# Editing a nanobody against a Pontibacillus MoaD/ThiS family protein

The target, a MoaD/ThiS family protein from Pontibacillus: MVKVLLLAQFQEAAGRESVEMEAGGQTVAHVKSTLKENYNVLDLDHAQVTVNDEYKDMDTELSDGDTVAFIPPQS

The starting nanobody, numbered sequentially like the target: QVQLQESGGGLVQPGGSLRLSCAASGSIFSIRMMGWYRQVPGKERELVATIFSSGNTYFADSARGRFTISRGNAKNTVYLQMNNLKPEDTAVYYCWSASYSDRVTFTWGQGTQVTVSS

A model of the two together, with the target as the first chain:
Amino acid sequence: MVKVLLLAQFQEAAGRESVEMEAGGQTVAHVKSTLKENYNVLDLDHAQVTVNDEYKDMDTELSDGDTVAFIPPQS
Amino acid sequence: QVQLQESGGGLVQPGGSLRLSCAASGSIFSIRMMGWYRQVPGKERELVATIFSSGNTYFADSARGRFTISRGNAKNTVYLQMNNLKPEDTAVYYCWSASYSDRVTFTWGQGTQVTVSS
């Protein structure tokens, strides 16, 4: 299981502060797709992401127990 | 359970500075991030700043370059230093924290008023 934290507008869109999902062995991009499809979080195209509190890119591979946070984009 | 206590709000003139404090108590060892939201009545909350347990930070565009966020020695107190304040910064500022355990738990403070009068 991966824990996904939703900040700012992403939290409002999902109606919840976090979700858990099966994403071990998958990428951050997979988590993004799941949030769009299953949790109605659609404004993720420009979001920043952290994995275990470190900024990462969308092709970062995840392991069970990882914490992923989606953060509003910087302009 | 985590509990949050904000302080440091008040009235300040444009261009002035304030430092907000947020002290966490209770089950503080599982806190992974802390930060600040702000809300103007009748508007949605805006994420202002976040500090992670790693030391990484995030700032909203409206705050970047003017605000800094830091932790106290025990890592259970977070400070938001707000410089060059503008009337647009007038809001209730809420401390929040996210804790890791079997699940992620968000905790919110009661808020502290910041007023920047023209």
């Amino acid at each position: 299981m991966v824990k996904v934290l939703l900040l700012a507008q992403f939290q409002e869109a999902a109606g919840r502060e976090s979700v858990e999902m099966e994403a071990g062995g998958q990428t951050v991009a997979h988590v993004k797709s799941t949030l769009k499809e299953n949790y109605n979080v659609l404004d993720l195209d420009h979001a920043q992401v952290t994995v275990n509190d470190e900024y990462k890119d969308m092709d970062t591979e995840l392991s069970d127990g990882d914490t992923v946070a989606f953060i509003p984009p910087q302009s | 359970q985590v509990q949050l206590q904000e302080s440091g709000g008040g009235l300040v003139q444009p261009g002035g500075s304030l430092r907000l404090s947020c002290a966490a108590s209770g089950s503080i060892f599982s806190i992974r991030m802390m930060g600040w939201y702000r809300q103007v009545p009748g508007k949605e909350r805006e994420l202002v700043a976040t500090i992670f347990s790693s030391g990484n930070t995030y700032f909203a565009d409206s705050a970047r370059g003017r605000f800094t966020i830091s932790r106290g020695n025990a890592k259970n107190t977070v400070y938001l230093q707000m410089n060059n304040l503008k009337p647009e910064d007038t809001a209730v500022y809420y401390c929040w924290s996210a804790s890791y355990s079997d699940r992620v738990t968000f905790t919110w403070g009661q808020g502290t008023q910041v007023t920047v009068s023209s």

All structures here are computed rather than measured, so every effect on binding is a prediction.

## Step 1: N to D at position 56

Binder N56, in CDR2, hydrogen-bonds to target E54 and the backbone of D53, and rests against Y55. The edit is predicted to hurt binding. No reliable pose emerges, probably because aspartate gives up the amide's hydrogen-bond donor and puts negative charge beside acidic residues.

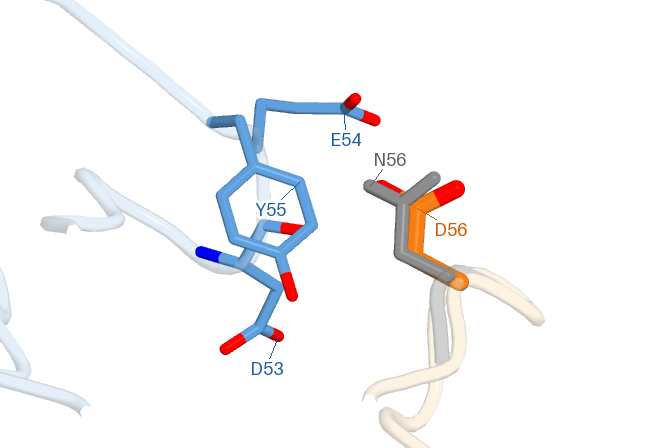
N to D at position 56, overlaid on the earlier pose near target D53, E54 and Y55, with the old side chain gray, the new one orange and the target blue. The close-ups each come from a single predicted structure, whose polar contacts are dashed; some don't hold up in repeat predictions, and the text doesn't count them.

## Step 2: F to L at position 59

F59, also in CDR2, only grazes target Q74. According to the prediction, leucine leaves the binder's hold about the same. It grazes Q74 too, so the ring seems to add little here. The current lead keeps F59.

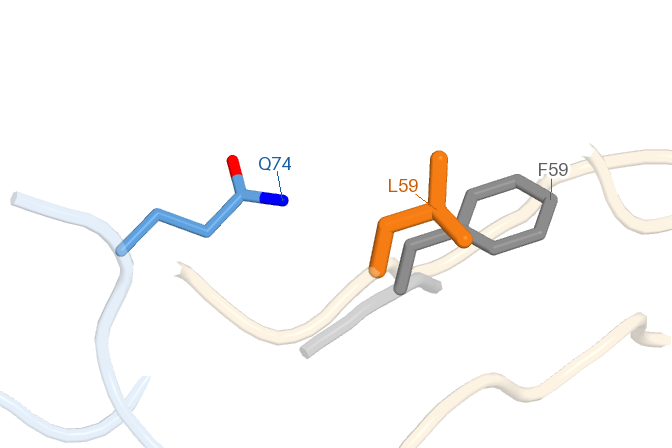
F to L at position 59, beside target Q74.

## Step 3: F to D at position 52

The CDR2 ring of F52 lies against target T50, D53 and I71. The aspartate variant is expected to bind less well than the current lead. Its placement is uncertain, but losing nonpolar surface while bringing a carboxylate toward D53 is a plausible cause.

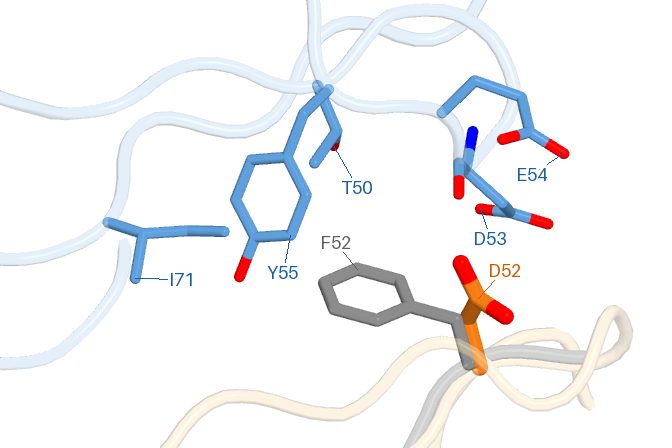
F to D at position 52, overlaid on the earlier pose near target T50, D53 and I71.

## Step 4: Y to E at position 58

Y58 in CDR2 covers target I71, P72 and Q74. Taking on glutamate would weaken predicted binding. The variant finds no convincing pose; a flexible, charged side chain is presumably a poor substitute for a ring over isoleucine and proline.

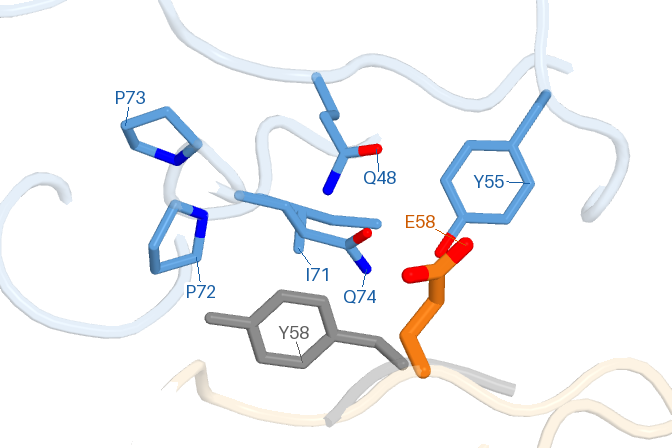
Y to E at position 58, overlaid on the earlier pose near target I71, P72 and Q74.

## Step 5: Y to V at position 58

The same tyrosine, spanning target I71, P72 and Q74, now becomes small and nonpolar. This seems to hurt modelled binding. Again the pose is unreliable. With glutamate and valine both falling short, the ring's breadth probably matters, so Y58 stays.

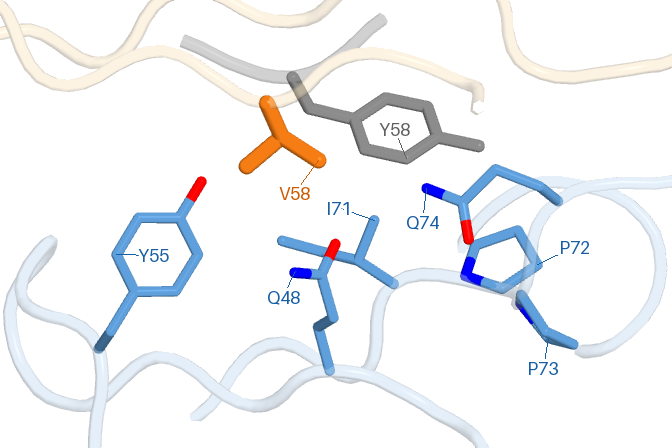
Y to V at position 58, with target I71, P72 and Q74.

## Step 6: R to G at position 32

R32, in CDR1, forms a salt bridge with target D53. The prediction is that glycine makes the binder better at holding the target, and this becomes the current lead.

G32 hardly reaches D53, but binder Y100 in CDR3 now hydrogen-bonds to D53 and, through its backbone, to target K3. Binder M33 also gains packing against target L7. Removing the arginine may give CDR3 room to settle, which appears to outweigh the salt bridge.

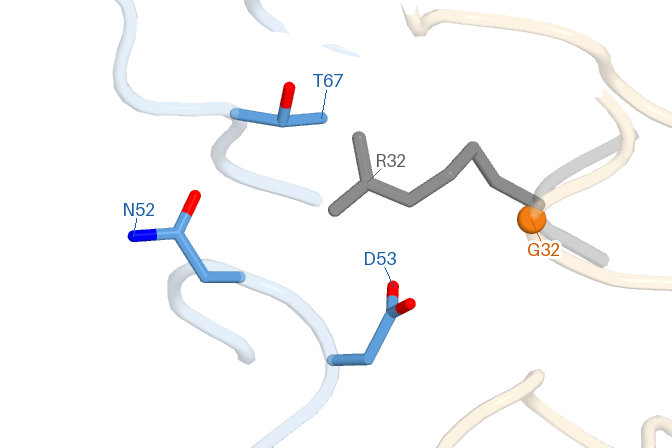
R to G at position 32, with target N52, D53 and T67.

## Step 7: W to L at position 96

W96, in CDR3, leans on target L7. The leucine variant is predicted to bind more tightly and takes over as the current lead, keeping G32.

L96 makes no persistent contact with the target. Elsewhere, binder R64 gains packing against target Q74, while F59 loses a backbone hydrogen bond to it. These shifts do not clearly explain the gain, though shedding bulk may ease the fit.

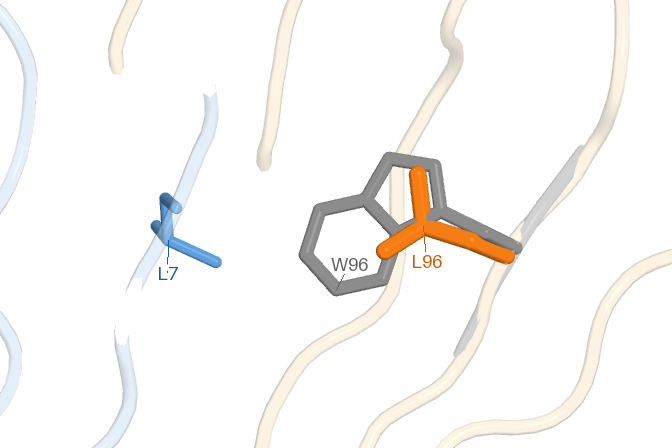
W to L at position 96, beside target L7.

## Step 8: D to G at position 102

D102, in CDR3, hydrogen-bonds through its backbone to target K3. Switching to glycine would bring a large loss of predicted binding, and no dependable pose results. Glycine could make the same backbone bond, so the aspartate side chain may be shaping the loop or offering favorable charge near the lysine.

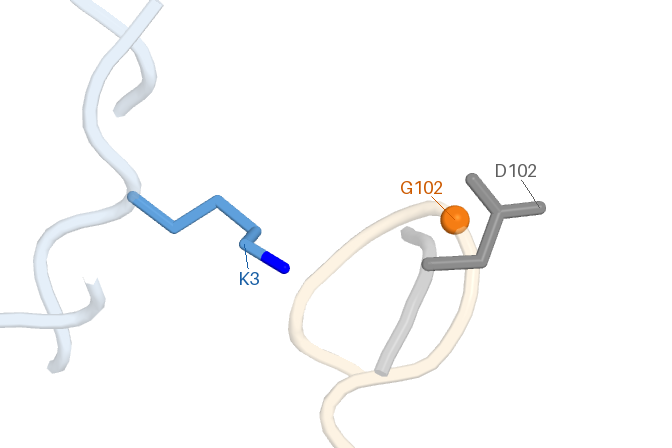
D to G at position 102, overlaid on the earlier pose near target K3.

## Step 9: F to L at position 106

F106, in CDR3, sits against target L5, L7 and E17. Leucine appears to hurt computed binding badly. The complex is poorly defined, but a smaller, branched side chain probably cannot cover the target's leucines as the flat ring does.

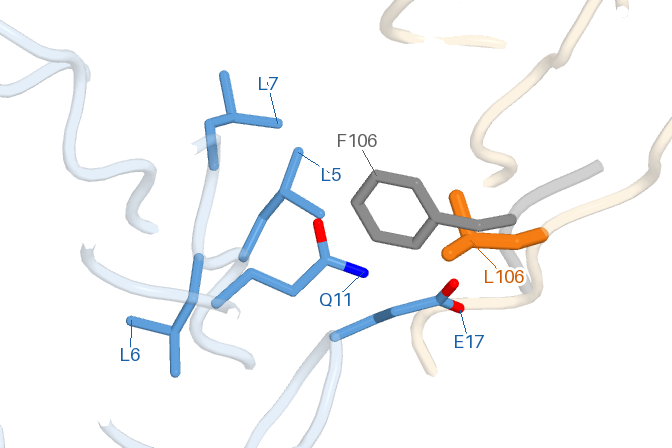
F to L at position 106, with target L5, L7 and E17.

## Step 10: D to E at position 102

This edit keeps the charge but lengthens the residue whose backbone bonds to target K3. According to the prediction, the binder holds the target far less well.

E102 only brushes K3, the backbone bond passes to binder S101, and framework R45 loses a hydrogen bond to target Q11. Charge alone is evidently insufficient. Together with the glycine result, this suggests that aspartate's particular geometry sets the loop.

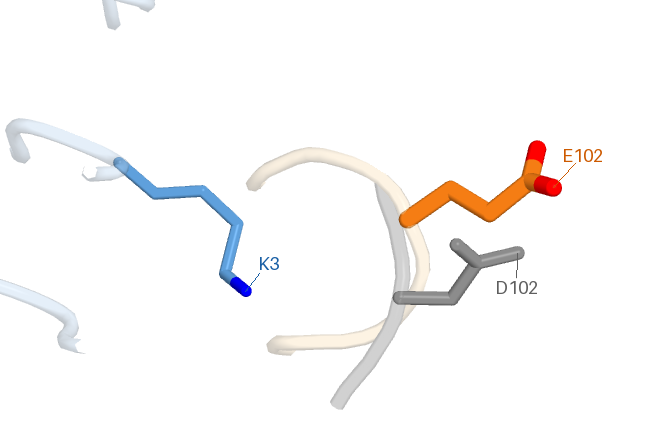
D to E at position 102, beside target K3.

## Step 11: F to W at position 52

Here the ring against target T50, D53 and I71 is enlarged. The tryptophan variant is expected to bind far more weakly than the current lead, and it has no trustworthy pose. Since aspartate also lost ground, the site seems to want a nonpolar group of about phenylalanine's size.

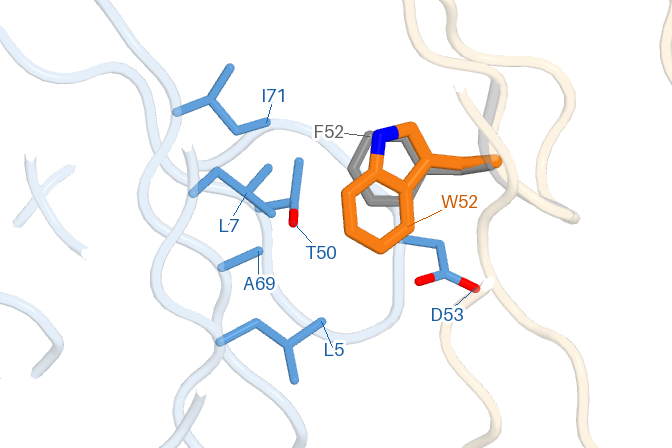
F to W at position 52, overlaid on the earlier pose near target T50, D53, A69 and I71.

## Step 12: F to Y at position 106

The ring touching target L5, L7 and E17 gains a hydroxyl. Adopting it would sharply reduce predicted binding. With no firm pose, I can only infer that the hydroxyl is crowded or buried without a partner. Leucine's result likewise suggests a close fit to phenylalanine.

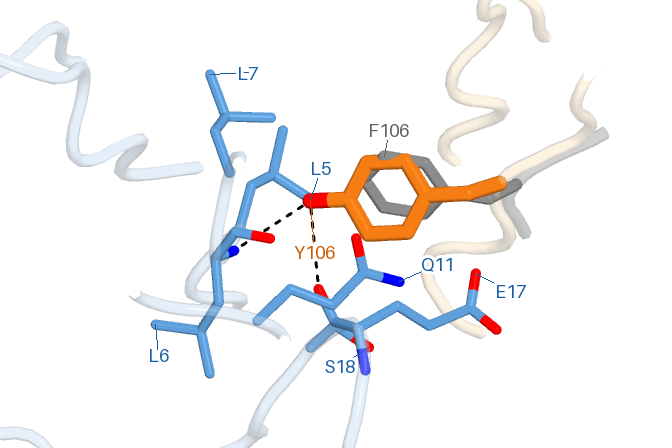
F to Y at position 106, with target L5, L7 and E17.

## Step 13: Y to F at position 100

Y100 packs against target L5, D53 and T67, hydrogen-bonds to D53, and bonds to K3 through its backbone. Removing its hydroxyl seems to do major harm to modelled binding. The variant cannot be placed with confidence. As the ring and backbone remain, the missing hydroxyl bond to D53 is the likely cause.

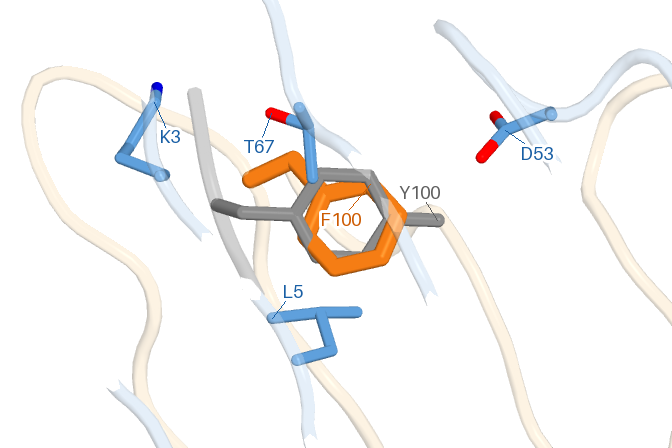
Y to F at position 100, overlaid on the earlier pose near target K3, L5, D53 and T67.

## Step 14: F to L at position 59

F59 still only skims target Q74, but the edit now meets a binder carrying G32 and L96. The prediction this time is a better hold, and L59 joins the current lead.

The leucine also skims Q74, while binder F52 gains contact with target A69. The benefit is probably indirect, perhaps a small adjustment of CDR2. An edit that was neutral in step 2 can evidently matter in another background.

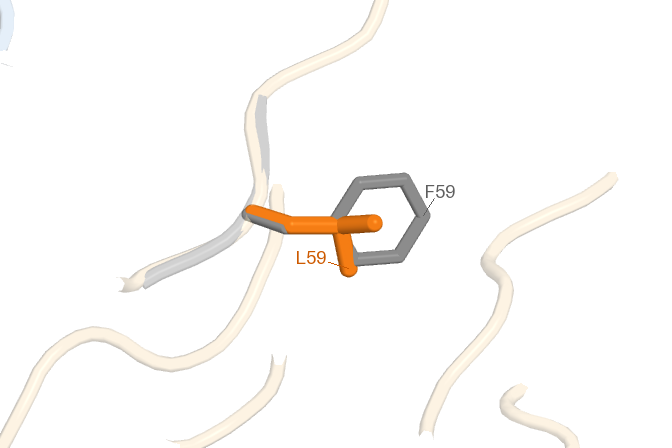
F to L at position 59, with no target residue near enough to draw.

## Step 15: D to G at position 102

With L59 in place, D102 still makes its backbone bond to target K3. The glycine variant is predicted to bind far worse than the current lead. As in step 8, no clear pose forms, supporting the idea that aspartate organizes this loop.

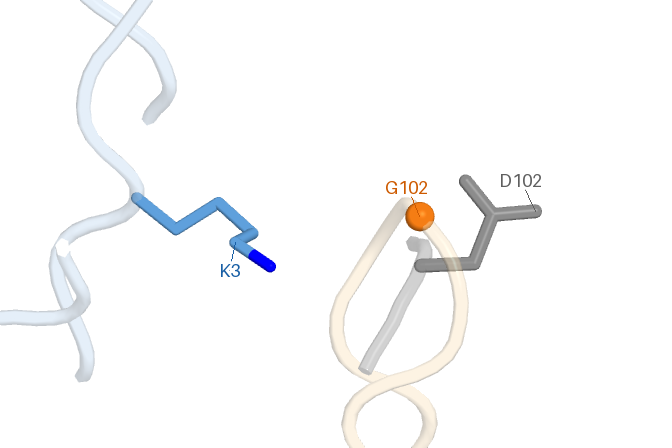
D to G at position 102, overlaid on the earlier pose near target K3.

## Step 16: G to A at position 32

G32 makes only glancing contact with target D53. Adding a methyl group would cause a large drop in predicted binding, and the pose becomes doubtful. Glycine outperforms both arginine and alanine, so there may be little room for a side chain, or the loop may need a backbone conformation that favors glycine.

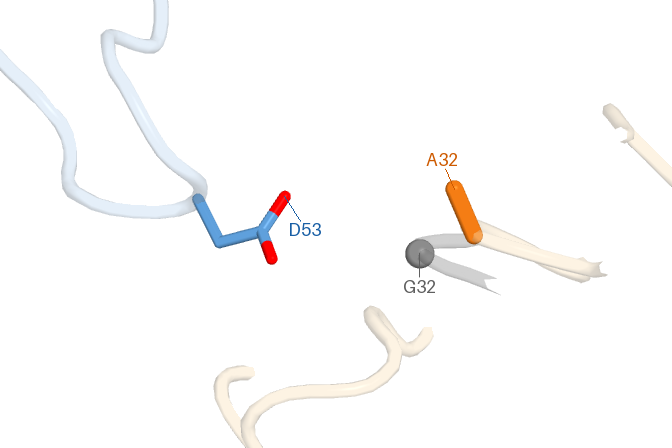
G to A at position 32, beside target D53.

## Step 17: I to T at position 28

I28, in CDR1, has no lasting contact with the target. Threonine seems to make little difference to computed binding. It also stays clear of the target, which probably explains the tolerance. The current lead keeps I28.

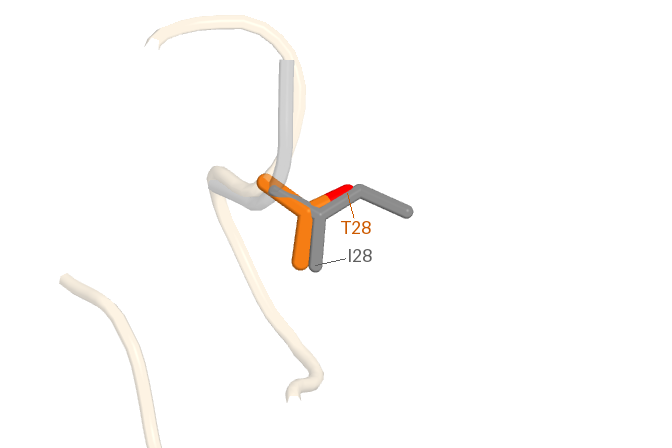
I to T at position 28, with no target residue near enough to draw.

## Step 18: Y to V at position 58

Y58 still spans target I71, P72 and Q74 in the current lead. According to the prediction, valine makes the binder much worse at holding the target.

V58 reaches I71 and Q74 but misses P72. Binder F52 also loses target A69, and binder D61 loses its hydrogen bond to the backbone of target S75. The tyrosine apparently both covers the proline and steadies neighboring contacts.

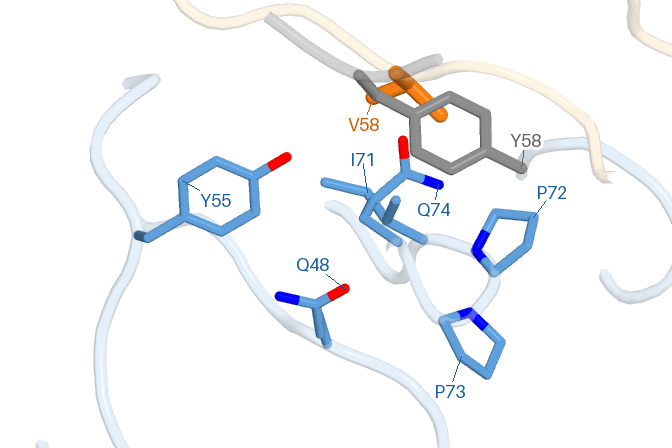
Y to V at position 58, with target I71, P72 and Q74.

## What this target wants

The best design comes from step 14 and carries R to G at position 32, W to L at position 96 and F to L at position 59. Its predicted binding is far better than the starting nanobody's, although confidence in the modelled interface is moderate.

Final sequence: QVQLQESGGGLVQPGGSLRLSCAASGSIFSIGMMGWYRQVPGKERELVATIFSSGNTYLADSARGRFTISRGNAKNTVYLQMNNLKPEDTAVYYCLSASYSDRVTFTWGQGTQVTVSS

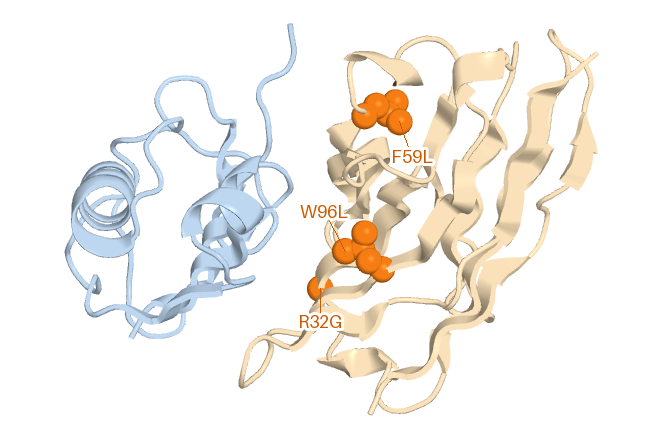
The final complex, with the target pale blue, the binder pale orange and the side chains that differ from the start as orange spheres.

The predictions favor closely fitted aromatic rings on the binder: F52 against target T50, A69 and I71; Y58 across I71, P72 and Q74; and F106 against L7 and E17. Around target D53 and E54, they favor neutral hydrogen-bond donors, notably N56 and the hydroxyl of Y100. Near target K3, they prefer aspartate at binder position 102. Binder Y37, L47, S53, S54, D61 and V104 also contribute contacts, but were never varied.

At the margins, the models favor less bulk, with glycine at 32 and leucine at 96 and, in that background, at 59. They argue against acidic residues at 52, 56 and 58, against resizing the key rings, and against assuming that a conservative swap is safe at 32, 100, 102 or 106.